Editing a minibinder for an OmpH family protein

The target is an OmpH family outer membrane protein from a Saprospiraceae bacterium: MNQVLRYFTITAILIAVATSLSAQKIGYINRGELLADIPAVKQANANLEALQKQLQKKYEGMVTEFRTKYEDLQRKEQQGELSPKQLEDEGQKLREEEAKIGQYQQEMQNQLEEKQESLLLPILEDLNAKIAEVAKEQGFGYIIDDTAGILLFKEEGNDVTAMVRKKLGID

The starting binder is: MSFDPDNAFRFKTKEEAVEALEEYVERKGRGDFSKEQFEEIVDEVLDDGLDLDEPQFYFKLMLALRFIYLILLAR

Backbone model:
């Protein structure tokens, strides 16, 4: 009677409490180490190094040309080879070249940043997609990036790095 | 005068390199980096065997910081 109803009610509460005690499964990964091993990242860094060297060579050529013209103008001025108007005109051309060198300094940085983003962002997006796949397959609610070593305790079975490496094909 | 293209993309001291990273973060207006974190980034590039006075060091340093931003902002 009332005792049977109490047992059913107590049983239902115990089942509900047990299901509400399930902890979220938390995985972790070292993205920093993983990224260093991705062949596409290694290739992107090599391409950026090559681009930096190419841009630097052009920059140095611009500076050398500017310096030569500056020294020539200075020599012509000292030797009286130019009229006051010619000195003014040539000086203005040099100031314009100086401004172009300064603009190119900024353009070098912009080109390298744009190239880096175009090469690396698709790799990062693919990495994050593979992390999400592992999380869904293994039942993780969260994956924490522990590259900085912020986790004080880690269960070995919750390290998803090896599973993500397998999905990326980099063993 | 103030135009010194031969010294562009070069640092004289580790502190100058750290200051360049601080200025980059200030321009972007995003990220909360400590001075110690900037020093770690500089030390990592130094550990690759590059000298502060090399343009390759400058660009590798700035790209390393930019890479961290790409990770933080990845969609």
């Amino acid at each position: 009677m009332n005792q049977v109803l109490r047992y059913f009610t107590i049983t239902a509460i115990l089942i509900a409490v047990a299901t509400s005690l399930s902890a979220q499964k938390i995985g972790y990964i070292n993205r920093g180490e993983l990224l260093a091993d991705i062949p596409a990242v290694k290739q992107a860094n090599a391409n950026l190094e090559a681009l930096q060297k190419q841009l630097q060579k052009k920059y140095e050529g611009m500076v050398t040309e500017f310096r030569t013209k500056y020294e020539d103008l200075q020599r012509k001025e000292q030797q009286g080879e130019l009229s006051p108007k010619q000195l003014e005109d040539e000086g203005q051309k040099l100031r314009e070249e100086e401004a172009k060198i300064g603009q190119y300094q900024q353009e070098m940085q912009n080109q390298l940043e744009e190239k880096q983003e175009s090469l690396l962002l698709p790799i990062l997006e693919d990495l994050n997609a593979k992390i999400a796949e592992v999380a869904k397959e293994q039942g993780f609610g969260y994956i924490i990036d522990d590259t900085a070593g912020i986790l004080l305790f880690k269960e070995e079975g919750n390290d998803v790095t090896a599973m993500v490496r397998k999905k990326l094909g980099i063993d | 005068m103030s135009f010194d293209p031969d010294n562009a993309f070069r640092f004289k001291t580790k502190e100058e390199a750290v200051e360049a990273l601080e200025e980059y973060v200030e321009r972007k207006g995003r990220g909360d980096f400590s001075k110690e974190q900037f020093e770690e980034i500089v030390d990592e590039v130094l550990d690759d065997g590059l000298d502060l006075d090399e343009p390759q060091f400058y660009f590798k340093l700035m790209l390393a910081l930019r890479f961290i931003y790409l990770i933080l902002l990845a969609r």

All structures and outcomes here are computed predictions, with nothing measured in a lab.

Step 1. Problem: What do the binder edits D6→E and F9→W do? D6 forms a salt bridge with target R67, and F9 lies against target Y59, Q105, M108 and Q109. Solution: The modelled interface holds level, so the starting binder remains the working design. E6 keeps the bridge and W9 covers much the same patch, suggesting room for larger, similar side chains.

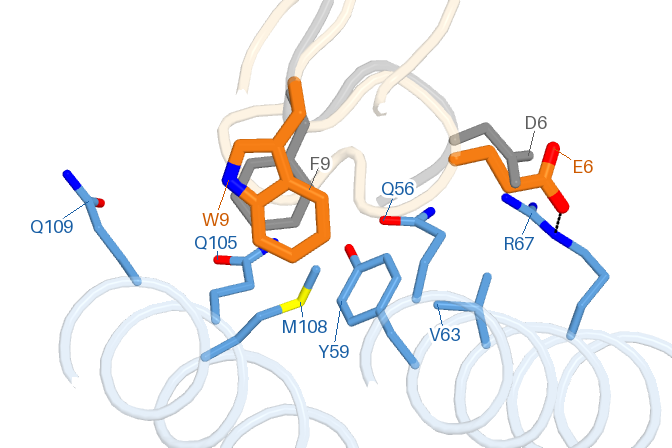
D6→E and F9→W near target Y59, R67 and M108, with old side chains gray, new ones orange and target residues blue. Dashes in these pictures mark polar contacts in a single prediction; a bond that most other predictions lack is treated as absent in the text.

Step 2. Problem: How about L63→R with F67→S? L63 touches target L112 and Q116, while F67 rests on target L35 and L120. Solution: The modelled interface improves, and this becomes the working design. R63 reaches target L48, and S67 hydrogen-bonds to target Q116. Elsewhere, binder Y24 and K28 engage target E113. The added polar contacts may outweigh the lost hydrophobic packing, though neither edit can be credited alone.

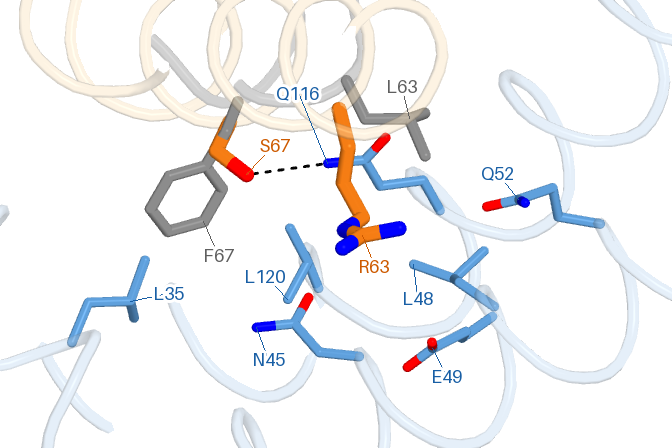
L63→R and F67→S beside target L35, L48, Q116 and L120.

Step 3. Problem: What follows from F9→V and R63→Q? F9 covers target Y59, Q105 and M108; R63 leans on target L48. Solution: This is a much poorer predicted binder. V9 only grazes target Q105, and Q63 trades L48 for a hydrogen bond to target N45. Valine is probably too short for the patch, although either edit could contribute.

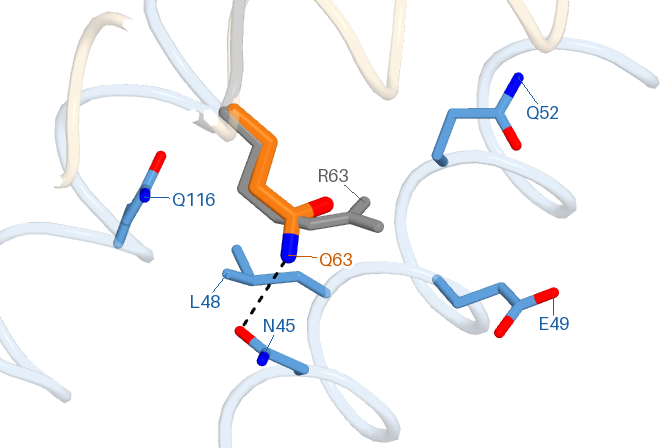
R63→Q among target N45, L48 and Q116.

Step 4. Problem: Where do P55→A and F59→W lead? P55 brushes target Q56, and F59 sits against target Q52, M108 and L112. Solution: The modelled interface deteriorates sharply. The binder shifts, with A55 meeting target Y59 and M108, and W59 leaving M108 for target L48 and E49. The larger ring may not fit the original seat, or losing proline may alter the helix.

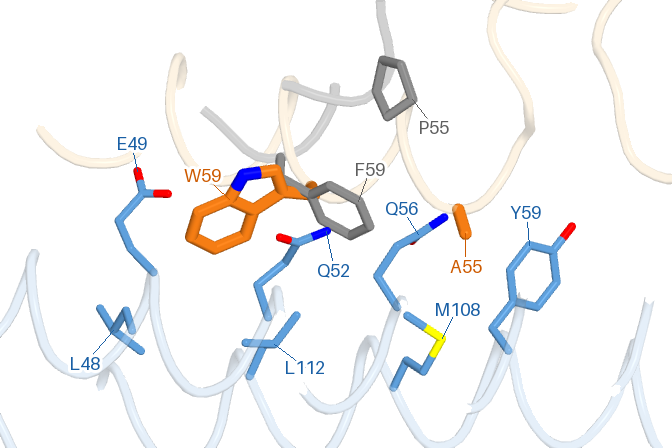
P55→A and F59→W around target L48, Q52, M108 and L112.

Step 5. Problem: What happens with F3→K and Y24→R? F3 nestles against target F66, E98 and I101, and Y24 hydrogen-bonds to target E113. Solution: Predicted binding falls steeply. No reliable pose emerges, so new contacts are unknown. Despite the nearby glutamates, flexible positive side chains may be poor substitutes for aromatic packing.

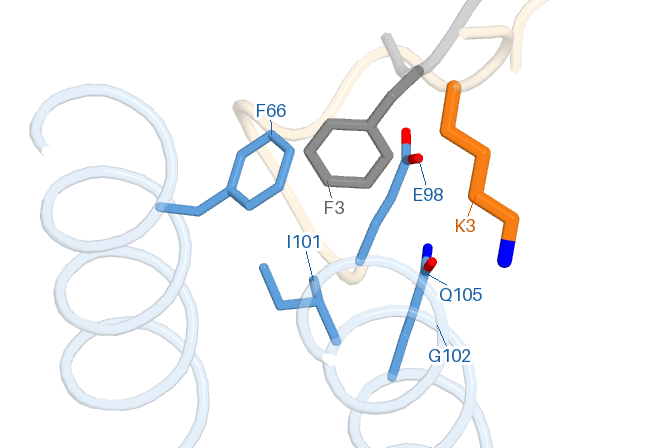
F3→K by target F66, E98 and I101.

Step 6. Problem: And Y24→H with I71→R? Y24 contacts target E113, while I71 lies against target R31, L35 and L124. Solution: The result is a far poorer predicted binder, whose placement is uncertain. Arginine would bring positive charge close to target R31 and the leucines, and histidine may fall short of E113.

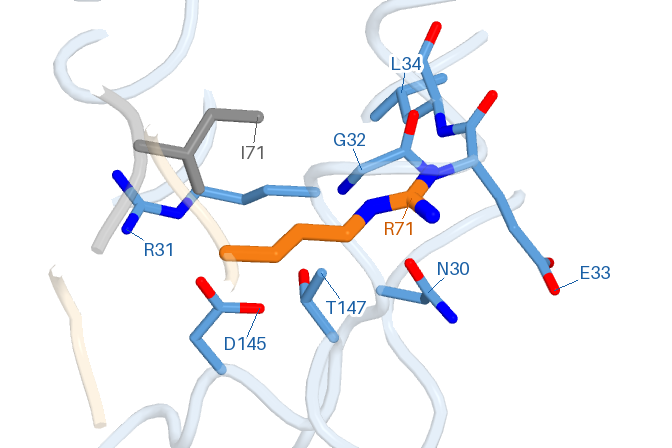
I71→R near target R31, D145 and T147, with the variant laid onto the earlier pose.

Step 7. Problem: What comes of M1→H and Y58→L? M1 skims target E98, and Y58 both touches and hydrogen-bonds to target Q109. Solution: The modelled interface deteriorates greatly, and the model cannot place the binder with confidence. Since M1 makes so little contact, losing tyrosine's ring and hydroxyl is the likelier cause.

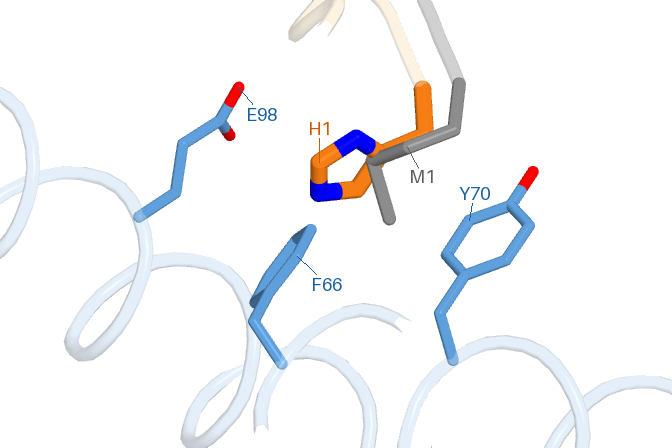
M1→H near target F66, Y70 and E98.

Step 8. Problem: How does the binder take K28→N and R66→A? K28 forms a salt bridge with target E113; R66 runs along target L112 and E113 and hydrogen-bonds to target Q116. Solution: It becomes a poorer predicted binder. N28 finds no lasting partner, A66 hardly reaches Q116, and binder Y24 loses its hydrogen bond. This acidic spot seems to favor long, positive side chains.

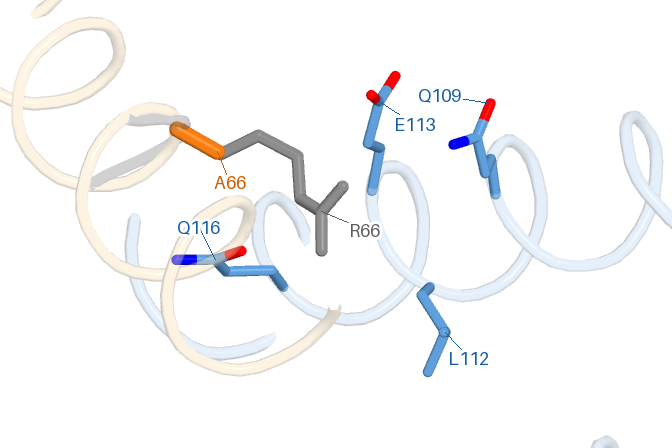
R66→A facing target L112, E113 and Q116.

Step 9. Problem: What is the effect of M1→Y and S67→T? M1 lightly touches target E98, and S67 hydrogen-bonds to target Q116. Solution: The modelled interface is essentially unchanged, and the working design stays. Y1 settles against E98 and T67 retains the bond, so either small hydroxyl side chain appears to serve at 67.

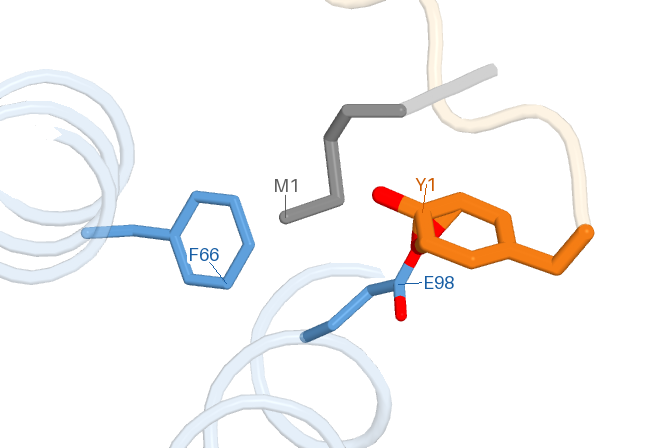
M1→Y beside target F66 and E98, with the old binder laid onto the new pose.

Step 10. Problem: What about K28→L and R63→I? K28 pairs with target E113, while R63 touches target L48 and bonds through its backbone to target Q116. Solution: The modelled interface deteriorates. I63 preserves those contacts, but L28 has no stable partner, and binder R66 loses its hydrogen bond to Q116. As in step 8, the missing salt bridge is a plausible cause.

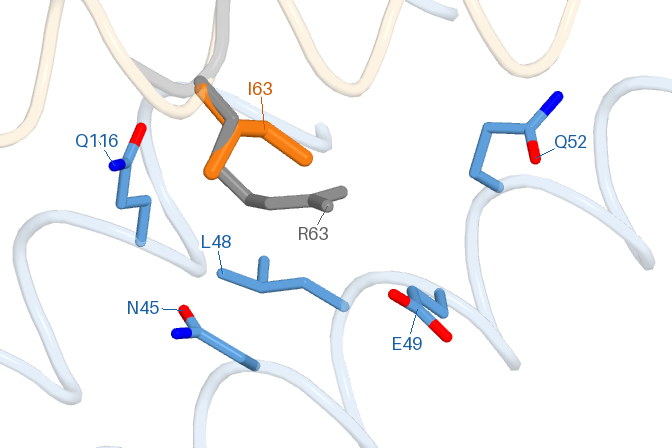
R63→I next to target L48 and Q116.

Step 11. Problem: What do P5→Y and F9→L bring? P5 rests on target V63, and F9 on target Y59, Q105 and M108. Solution: Predicted binding stays about level, so neither edit is kept. Y5 adds target F66 and a backbone hydrogen bond to Y59. L9 still reaches Y59 and M108, unlike valine, hinting that reach matters more than aromaticity.

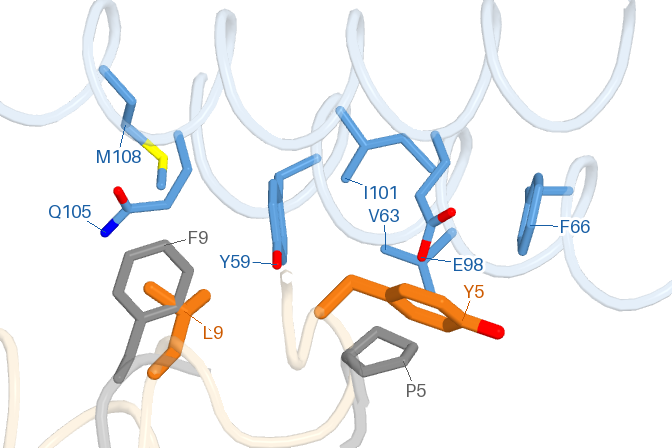
P5→Y and F9→L against target Y59, V63, F66 and M108.

Step 12. Problem: How do Y58→F and R63→P fare? Y58 hydrogen-bonds to target Q109, and R63 contacts target L48 and Q116. Solution: They give a much poorer predicted binder, with no trustworthy pose. Proline within a helix tends to disrupt it, and phenylalanine lacks the bonding hydroxyl; either could matter.

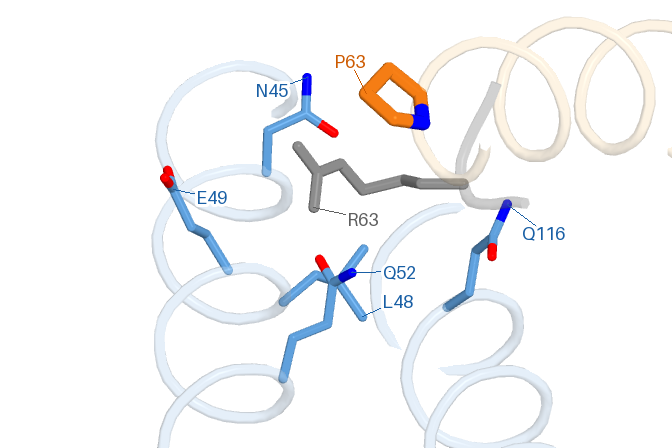
R63→P near target L48, Q52 and Q116.

Step 13. Problem: What results from S67→T with L70→E? S67 bonds to target Q116, and L70 lies on target E117 and L120. Solution: Here the modelled interface deteriorates. T67 keeps its bond, but E70 makes no persistent contact. Threonine was tolerated in step 9, which points to glutamate, probably repelled by E117 and ill suited to L120.

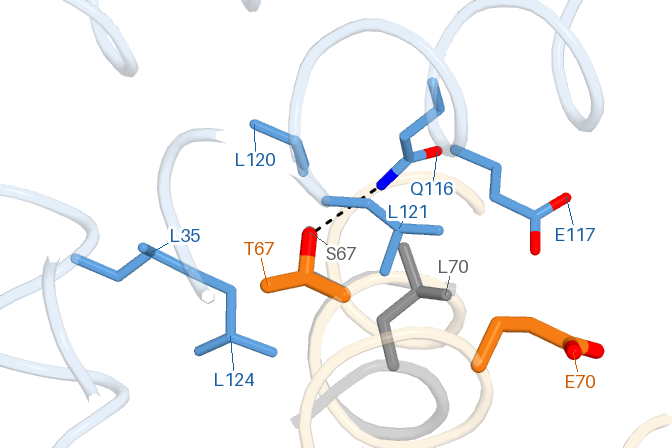
S67→T and L70→E beside target Q116, E117 and L120.

Step 14. Problem: What changes with F9→Y and F59→D? F9 touches target Y59, Q105 and M108, and binder F59 touches target Q52, M108 and L112. Solution: Predicted binding drops heavily. Y9 leaves target Y59 but hydrogen-bonds to the Q105 backbone, while D59 retains only Q52. Replacing a ring with a short acid beside hydrophobic M108 and L112 likely does most of the damage.

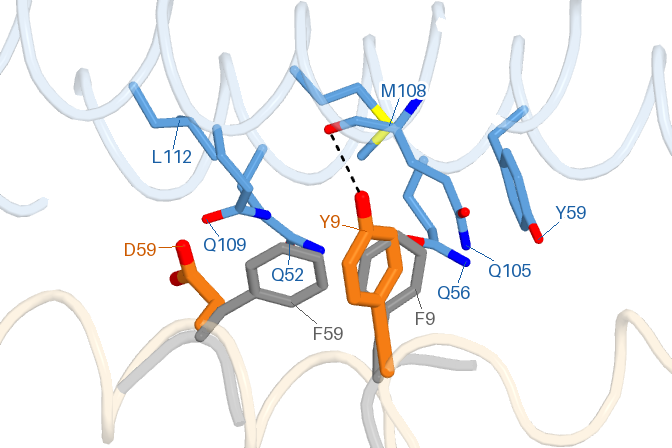
F9→Y and F59→D around target Q52, Q105, M108 and L112.

Step 15. Problem: Where do A8→V and Y58→V take the design? A8 sits on target Y59, and Y58 engages target Q109. Solution: The modelled interface deteriorates severely. V8 still touches Y59, but V58 loses steady contact, and binder F59 slips off target M108. Tyrosine may help seat this helix. Its hydrogen bond alone is an incomplete explanation, since step 1 loses that without clear cost.

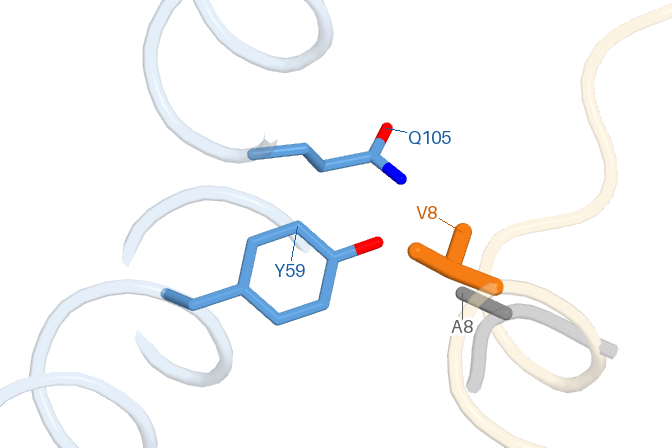
A8→V by target Y59 and Q105.

Step 16. Problem: What do L72→Y and A74→T do? L72 grazes target D145, and A74 has no consistent contact. Solution: This is a better predicted binder, and it becomes the working design. Y72 has no steady partner. T74 packs against target L124, hydrogen-bonds to target R31, and makes backbone bonds to R31 and target N128. Threonine's methyl and hydroxyl plausibly suit this mixed surface, though the edits are never tested apart.

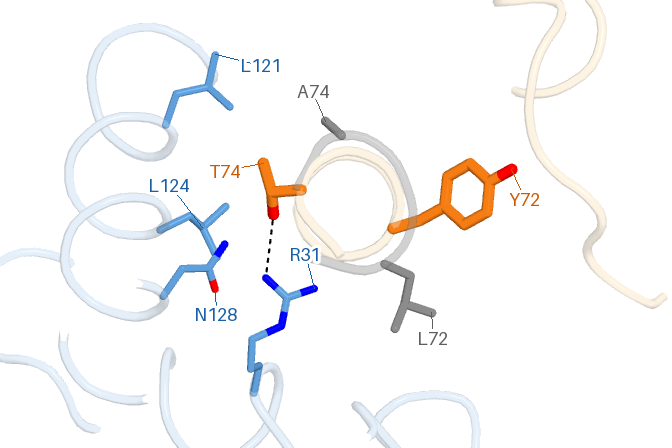
L72→Y and A74→T near target R31, L124 and N128, with the old binder laid onto the new pose.

The best design carries L63→R, F67→S, L72→Y and A74→T, and its predicted interface is confident and better than the starting one: MSFDPDNAFRFKTKEEAVEALEEYVERKGRGDFSKEQFEEIVDEVLDDGLDLDEPQFYFKLMRALRSIYLIYLTR

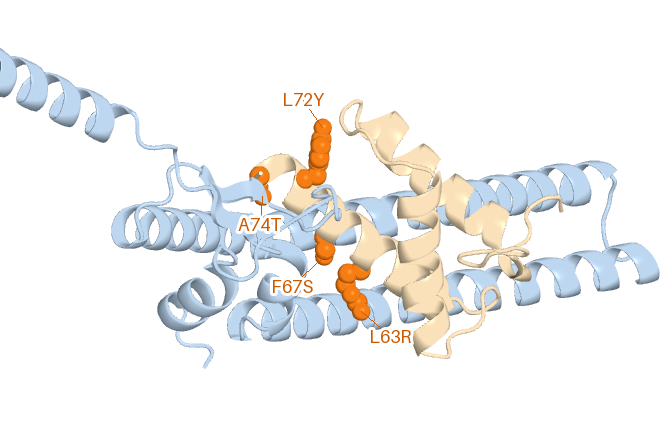
The final complex, with the target pale blue, the binder pale orange and the changed side chains as orange spheres.

What does this target want? Since edits come in pairs, preferences at single positions are inferences. The predictions favor hydrophobic packing from binder F3 on target F66 and I101, a large hydrophobic residue at binder 9 on target Y59 and M108, and binder F59 on target M108 and L112. Binder L70 and I71 similarly cover target L120 and L35.

For polar contacts, they favor binder Y24 and K28 at target E113, and binder Y58 at target Q109. They also favor arginine at binder 63 and 66 with serine or threonine at 67 around target Q116, and binder T74 near target R31 and N128.

They argue against new charges at binder 3, 59, 70 and 71, valine at 9, tryptophan at 59, proline at 63, and giving up Y24, K28 or Y58.